User: How does this starting minibinder sit on its target, an HPr domain-containing protein from Collinsella?

Target: MKTFEHTITDPQGFHARPVVLVASEAGKWSCDITVAARRAGEDAAGSPVPARDPLALMALDANAGDTLVVVLDGVDECEAEQGMRLACTF

Starting binder: DGPSLIEIALEILDFILEIRRRARKAGSKEADRAKAAKRALIAAARNPDNEASIDELENFSKSKVYEFLSEEESERFRRALELFFKKIKKKRQ

Predicted starting complex, target first:
């Protein structure tokens, strides 16, 4: 199991372009990949959603300053983490 | 090979976020409407029977938001909304 966090700096937040990039990257891997949003100033992230589901990612409603918590669990989790970190450029 | 409901929703999301950004810069209350429209879009795409969310998105599409878009952007946004509402109606039937 691997976990990493990405704080959104893009002023548009988790908009369609990064949503597509994250979902596309997640689709390359066999491990289970989930994303949850932690709002700026809060200690806990909300409920995680499948990273392969772009509508679910949109439903996170993550904005600039919010943090995405990414969890990867499976045989290819190490390689998937590297790819997912690179997809998080927003 | 037409766009899926989700693909159309993502395109509409880009317009809503750009409208919100420009409206915030202008100090316009349309920024708050754009925030609400984002939620309505997601809810409607998730559940085509959510009449309240569909109505809210439709009201947004008739508001002053087009003053924050170019004529070309406005035409593309209207077209994307029309396709979205068409697909919503199909799924409800």

Model: Structures and outcomes here are computed rather than measured, with each effect found by comparing the scores of predicted interfaces.

The binder uses two helices. On helix 1, Ile6, Leu10 and Leu13 cover a hydrophobic target patch formed by Pro54, Leu55 and Met58. Asp14 hydrogen-bonds to the backbone of target Ala16, Leu17 rests against target His15, and Glu18 and Arg21 meet target Gln12. On helix 2, Ile42 and Ala45 border the same patch, while Lys38 and Arg46 form salt bridges with target Asp61 and Asp53, respectively. This design is the first reference.

User: What happens with binder Leu13 to Met and Glu18 to Trp?

Model: The variant is level with the reference by the score and is not kept. Met13 lies against target Met58 as leucine does, while Trp18 gives up the hydrogen bond to target Gln12 and only grazes it. Elsewhere, binder Arg20 gains a salt bridge with target Asp61, and binder Ile42 leaves target Met58.

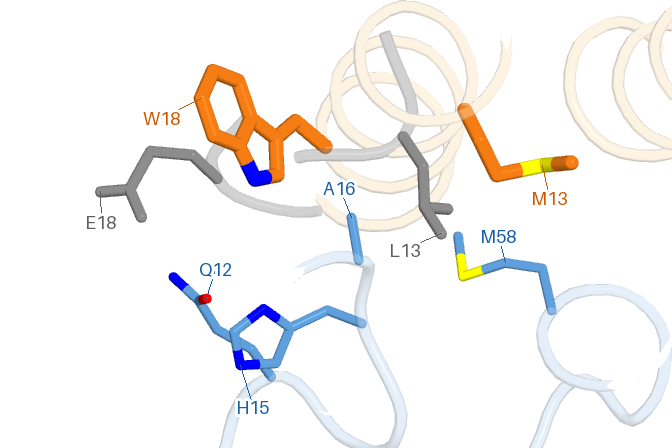
Leu13 to Met and Glu18 to Trp near target Gln12, His15, Ala16 and Met58, with old side chains gray, new ones orange and target residues blue. Each close-up shows one of several predicted models, with close polar atoms joined by dashes; the text follows the consensus of the predictions, so the two can differ.

User: And Glu82 to Pro, in helix 5?

Model: The score is essentially unchanged, so the reference stays. Neither residue has a lasting target contact. Binder Arg20 again pairs with target Asp61, and Ile42 and Ala45 lose some packing, which suggests these contacts shift easily.

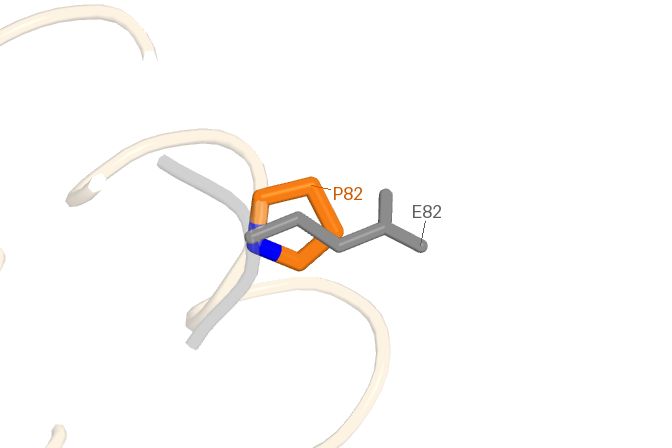
Glu82 to Pro, with no target residue close enough to draw.

User: What about Lys38 to Gln?

Model: It is inferior by the score and is dropped. Lysine lies against target Asp61 and pairs with its charge, whereas the shorter, neutral glutamine only brushes target Met58 and Ala59. Binder Arg20 picks up Asp61, but Leu17, Ile42 and Ala45 lose packing. Position 38 seems to need a firm contact of its own.

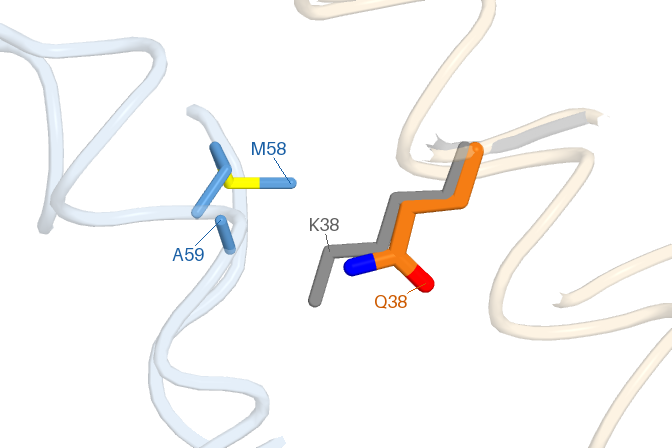
Lys38 to Gln near target Met58 and Ala59, with the old binder laid onto the new pose.

User: How does Arg20 to Lys fare, on helix 1?

Model: This variant is superior by the score and becomes the reference. Arg20 only skims target Asn63, while Lys20 forms a salt bridge with target Asp61. The pose shifts, and binder Leu17, Ile42 and Ala45 lose packing on target His15, Met58 and Leu55, respectively. Arginine makes the same bridge in other variants without a gain, so lysine may suit the shifted pose better.

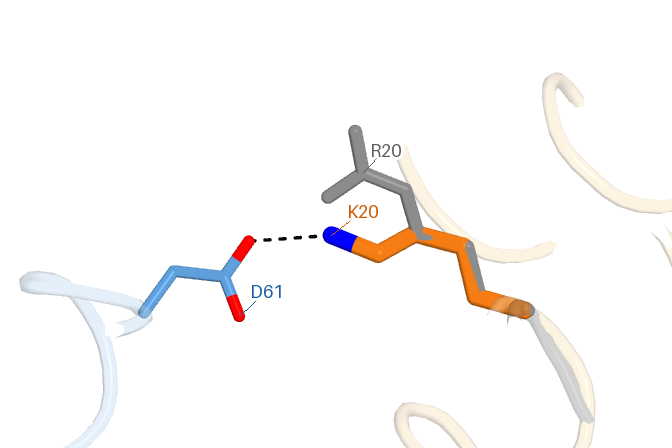
Arg20 to Lys beside target Asp61, with the old binder laid onto the new pose.

User: What do Ala9 to Gly and Ala45 to Glu do together?

Model: By the score, they are far inferior, and neither is kept. Both alanines lightly touch target Leu55. Gly9 still does, while Glu45 presses against it. Binder Leu10 and Asp14 gain some packing, but Ile6 leaves Leu55, Asp14 loses its backbone hydrogen bond, and Lys38 loses its salt bridge. Glycine may loosen helix 1, or a charge may suit the hydrophobic patch poorly.

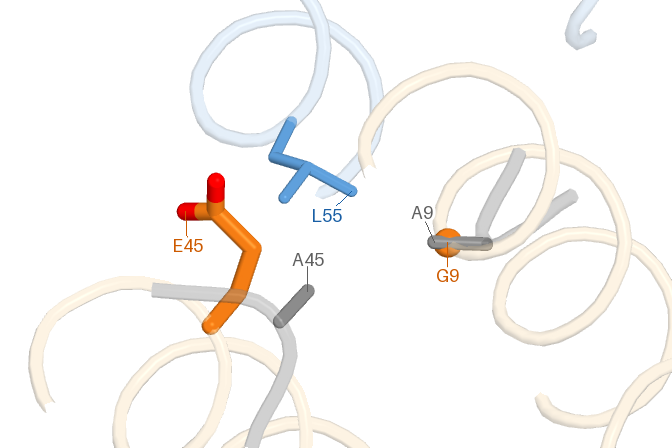
Ala9 to Gly and Ala45 to Glu around target Leu55.

User: And Asp14 to Leu with Leu17 to Phe?

Model: The pair is far inferior by the score and is discarded. No reliable pose emerges, so the new contacts are unknown. Leucine's side chain cannot replace the hydrogen bond from Asp14 to target Ala16, and phenylalanine adds bulk where Leu17 just reaches target Met58 and Asp61. Either could be responsible.

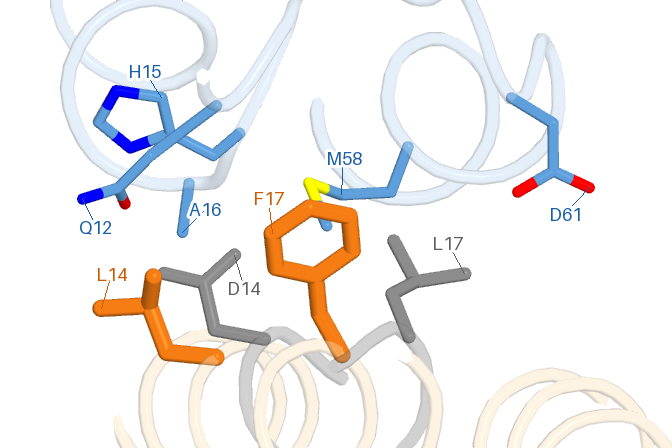
Asp14 to Leu and Leu17 to Phe near target Gln12, His15, Ala16, Met58 and Asp61.

User: What about Leu17 to Arg?

Model: Arginine is superior by the score, giving a new reference. In place of leucine's glancing contacts, it forms a salt bridge with target Asp61 and hydrogen bonds to target Asn63 and the backbones of Gln12 and Ala62. Its long side chain ends in several hydrogen-bond donors, which probably lets it engage both of these target loops at once.

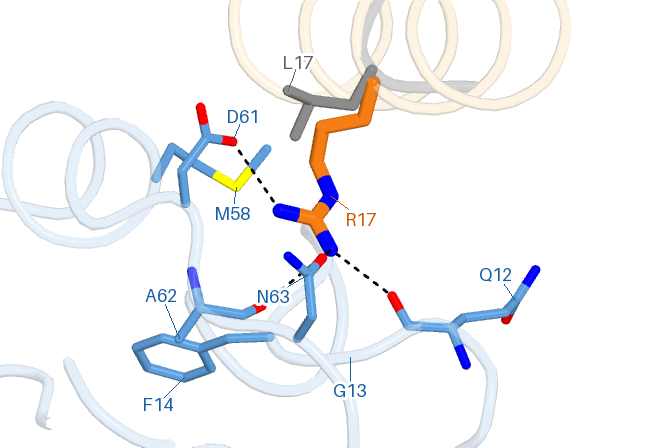
Leu17 to Arg among target Gln12, Gly13, Phe14, Met58, Asp61, Ala62 and Asn63.

User: How about Leu10 to Pro with Arg17 to Tyr?

Model: The result is far inferior by the score, and the reference stands. The binder has no dependable placement. Proline may distort helix 1 where Leu10 covers target Pro54 and Met58, and tyrosine lacks the charge and multiple donors of Arg17. Their effects cannot be separated.

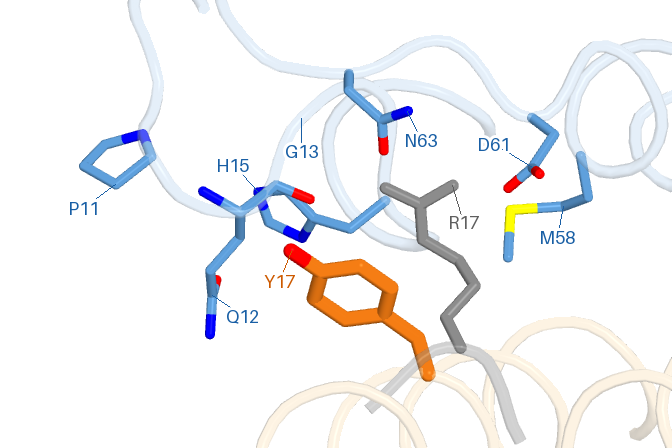
Arg17 to Tyr near target Pro11, Gln12, Gly13, His15, Met58, Asp61 and Asn63.

User: What comes of Asp32 to Gly and Lys38 to Arg, both on helix 2?

Model: Together they are superior by the score, and both carry forward. Position 32 has no persistent target contact either way. Arg38 keeps the salt bridge with target Asp61 and also lies against that residue. The added contact is a plausible cause, though Gly32 could contribute.

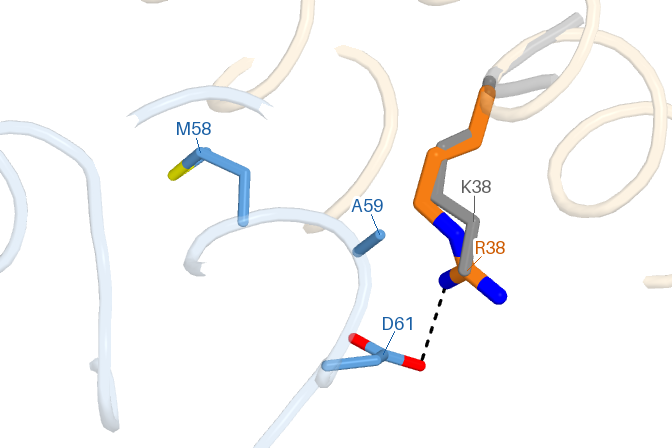
Lys38 to Arg near target Met58, Ala59 and Asp61.

User: And Leu13 to Ala with Ile42 to Ala?

Model: This variant is set aside as far inferior by the score. Leu13 rests on target Met58 and Ile42 on target Ala59, but the alanines only graze Met58 and Leu55, respectively. Binder Leu10 gains contact with Leu55. Shortening both side chains probably leaves the hydrophobic patch poorly covered, though their separate shares are unknown.

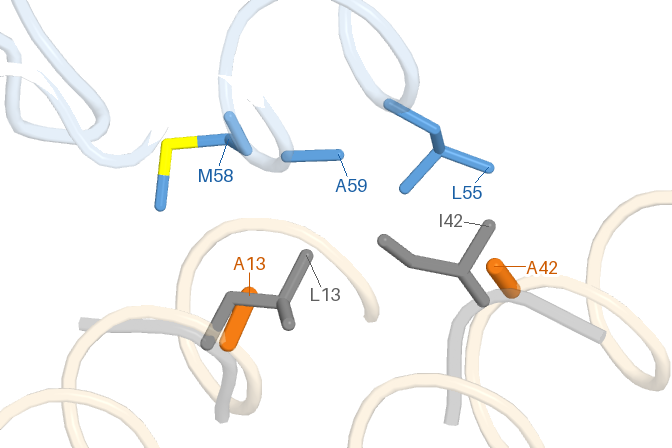
Leu13 to Ala and Ile42 to Ala near target Leu55, Met58 and Ala59.

User: What does Leu10 to Tyr do?

Model: Tyrosine is far inferior by the score, so leucine stays. Leu10 sits against target Pro54 and Met58. Tyr10 keeps Pro54 and reaches target Val20 and Leu55, but loses Met58. The rigid ring and its hydroxyl may fit this nonpolar spot poorly despite the wider reach.

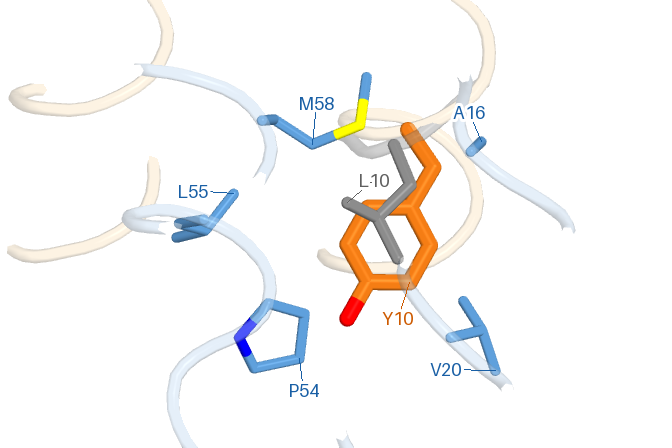
Leu10 to Tyr among target Ala16, Val20, Pro54, Leu55 and Met58.

User: And Arg38 to Tyr?

Model: The score rates it superior, and it becomes the reference. Tyr38 gives up the salt bridge with target Asp61, but lies against both Asp61 and Met58 and hydrogen-bonds to the Met58 backbone. Binder Arg17 and Lys20 already pair with Asp61, so a ring with a hydrogen-bond donor may offer more than another charge. Glutamine, also neutral, makes no such firm contacts.

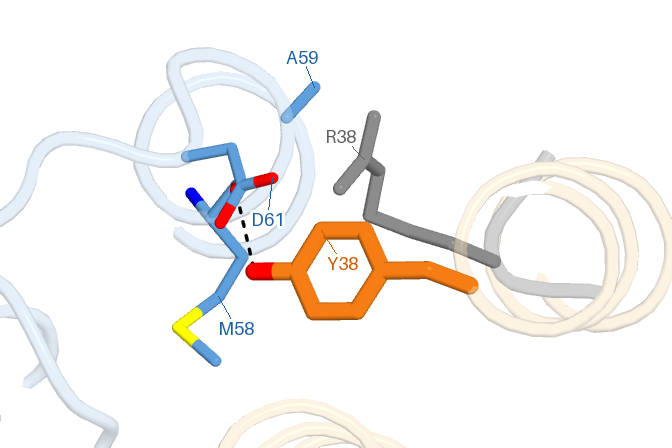
Arg38 to Tyr beside target Met58, Ala59 and Asp61.

User: What about Lys25 to Ala, on helix 1?

Model: The score hardly moves, and the substitution is not adopted. Neither side chain stays in contact with the target, which probably explains the tie.

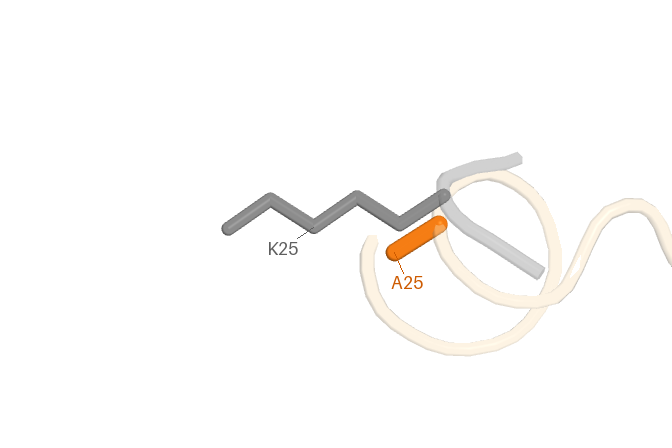
Lys25 to Ala, with no target residue within drawing range.

User: How do Ile6 to Thr and Leu57 to Val compare?

Model: They are on a par with the reference by the score, so it remains. Thr6 meets target Leu55 as isoleucine does, perhaps because it is also branched and carries a methyl group. Position 57, in helix 3, has no stable target contact with either residue.

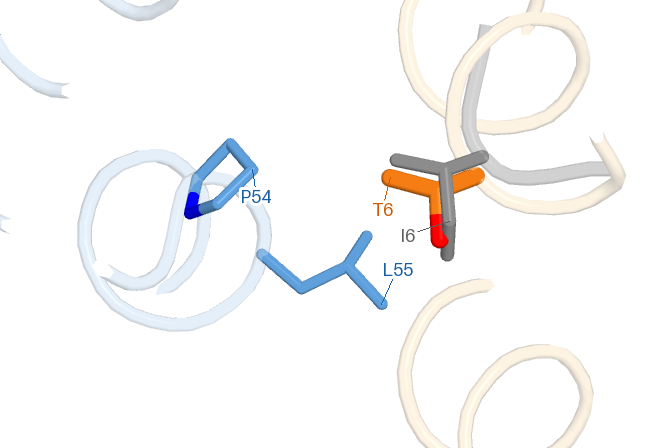
Ile6 to Thr beside target Pro54 and Leu55.

User: And Asp14 to Pro?

Model: By the score it is far inferior, and Asp14 is retained. The variant has no trustworthy pose. Aspartate lies against target His15 and Ala16 and accepts a hydrogen bond from the Ala16 backbone. Proline's side chain cannot accept that bond and may also kink helix 1, so the loss could reflect either effect.

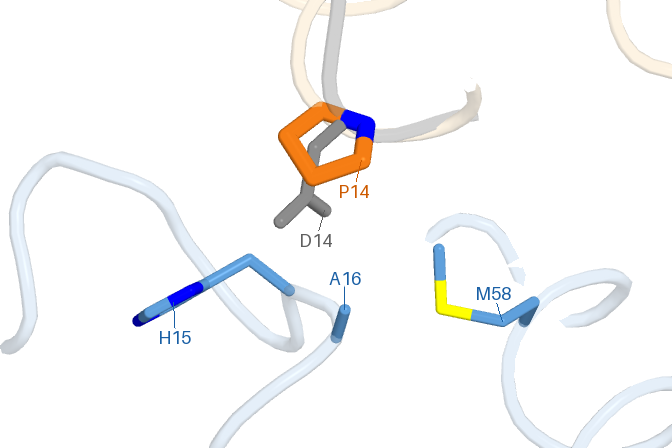
Asp14 to Pro near target His15, Ala16 and Met58, with the variant laid onto the earlier design's pose.

User: What about Arg17 to Asp with Ile42 to Val?

Model: This pair is far inferior by the score and is not taken up. Its placement is too uncertain to read contacts from. Aspartate would put a negative charge near target Asp61 and remove arginine's donors, while valine shortens the side chain resting on target Ala59. Repulsion is a reasonable guess, but neither substitution is isolated.

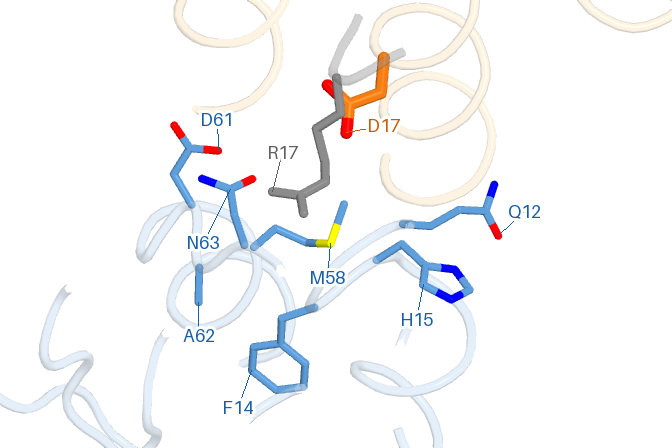
Arg17 to Asp near target Gln12, Phe14, His15, Met58, Asp61, Ala62 and Asn63.

User: Which design is best overall, and what does this target want?

Model: The best carries Leu17 to Arg, Arg20 to Lys, Asp32 to Gly and Lys38 to Tyr. It is far superior to the start by the score, with a confidently predicted interface.

Final binder: DGPSLIEIALEILDFIREIKRRARKAGSKEAGRAKAAYRALIAAARNPDNEASIDELENFSKSKVYEFLSEEESERFRRALELFFKKIKKKRQ

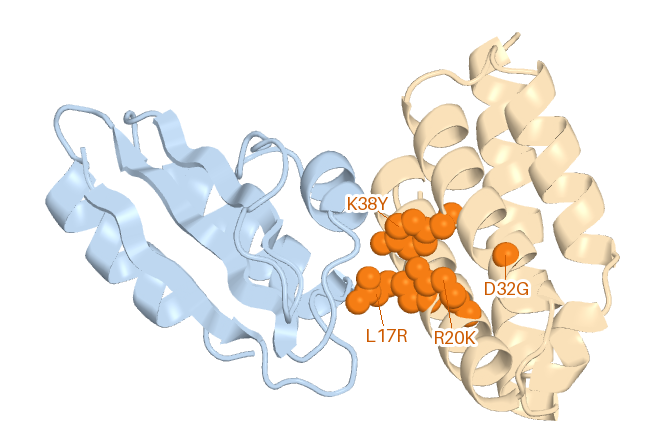
The final complex, with the target pale blue, the binder pale orange and side chains that differ from the start as orange spheres.

The predictions favor nonpolar cover for target Pro54, Leu55, Met58 and Ala59, supplied by binder Leu10, Leu13 and Ile42, with Ile6 alongside. Methionine at 13 and threonine at 6 appear tolerated.

Around that patch, they favor binder Asp14 at the backbone of target Ala16, Arg17 linking the target's Gln12 and Asp61 loops, Lys20 pairing with Asp61, and Tyr38 packing and hydrogen-bonding at target Met58. Binder Arg21 and Arg46 also contact target Gln12 and Asp53, respectively, though neither is varied.

The predictions disfavor tyrosine at binder position 10, proline at 14 and glutamine at 38. On the weaker evidence of paired substitutions, they also argue against shrinking 13 and 42 to alanine, proline at 10, leucine at 14, an aromatic or acidic residue at 17, and glycine at 9 with glutamate at 45.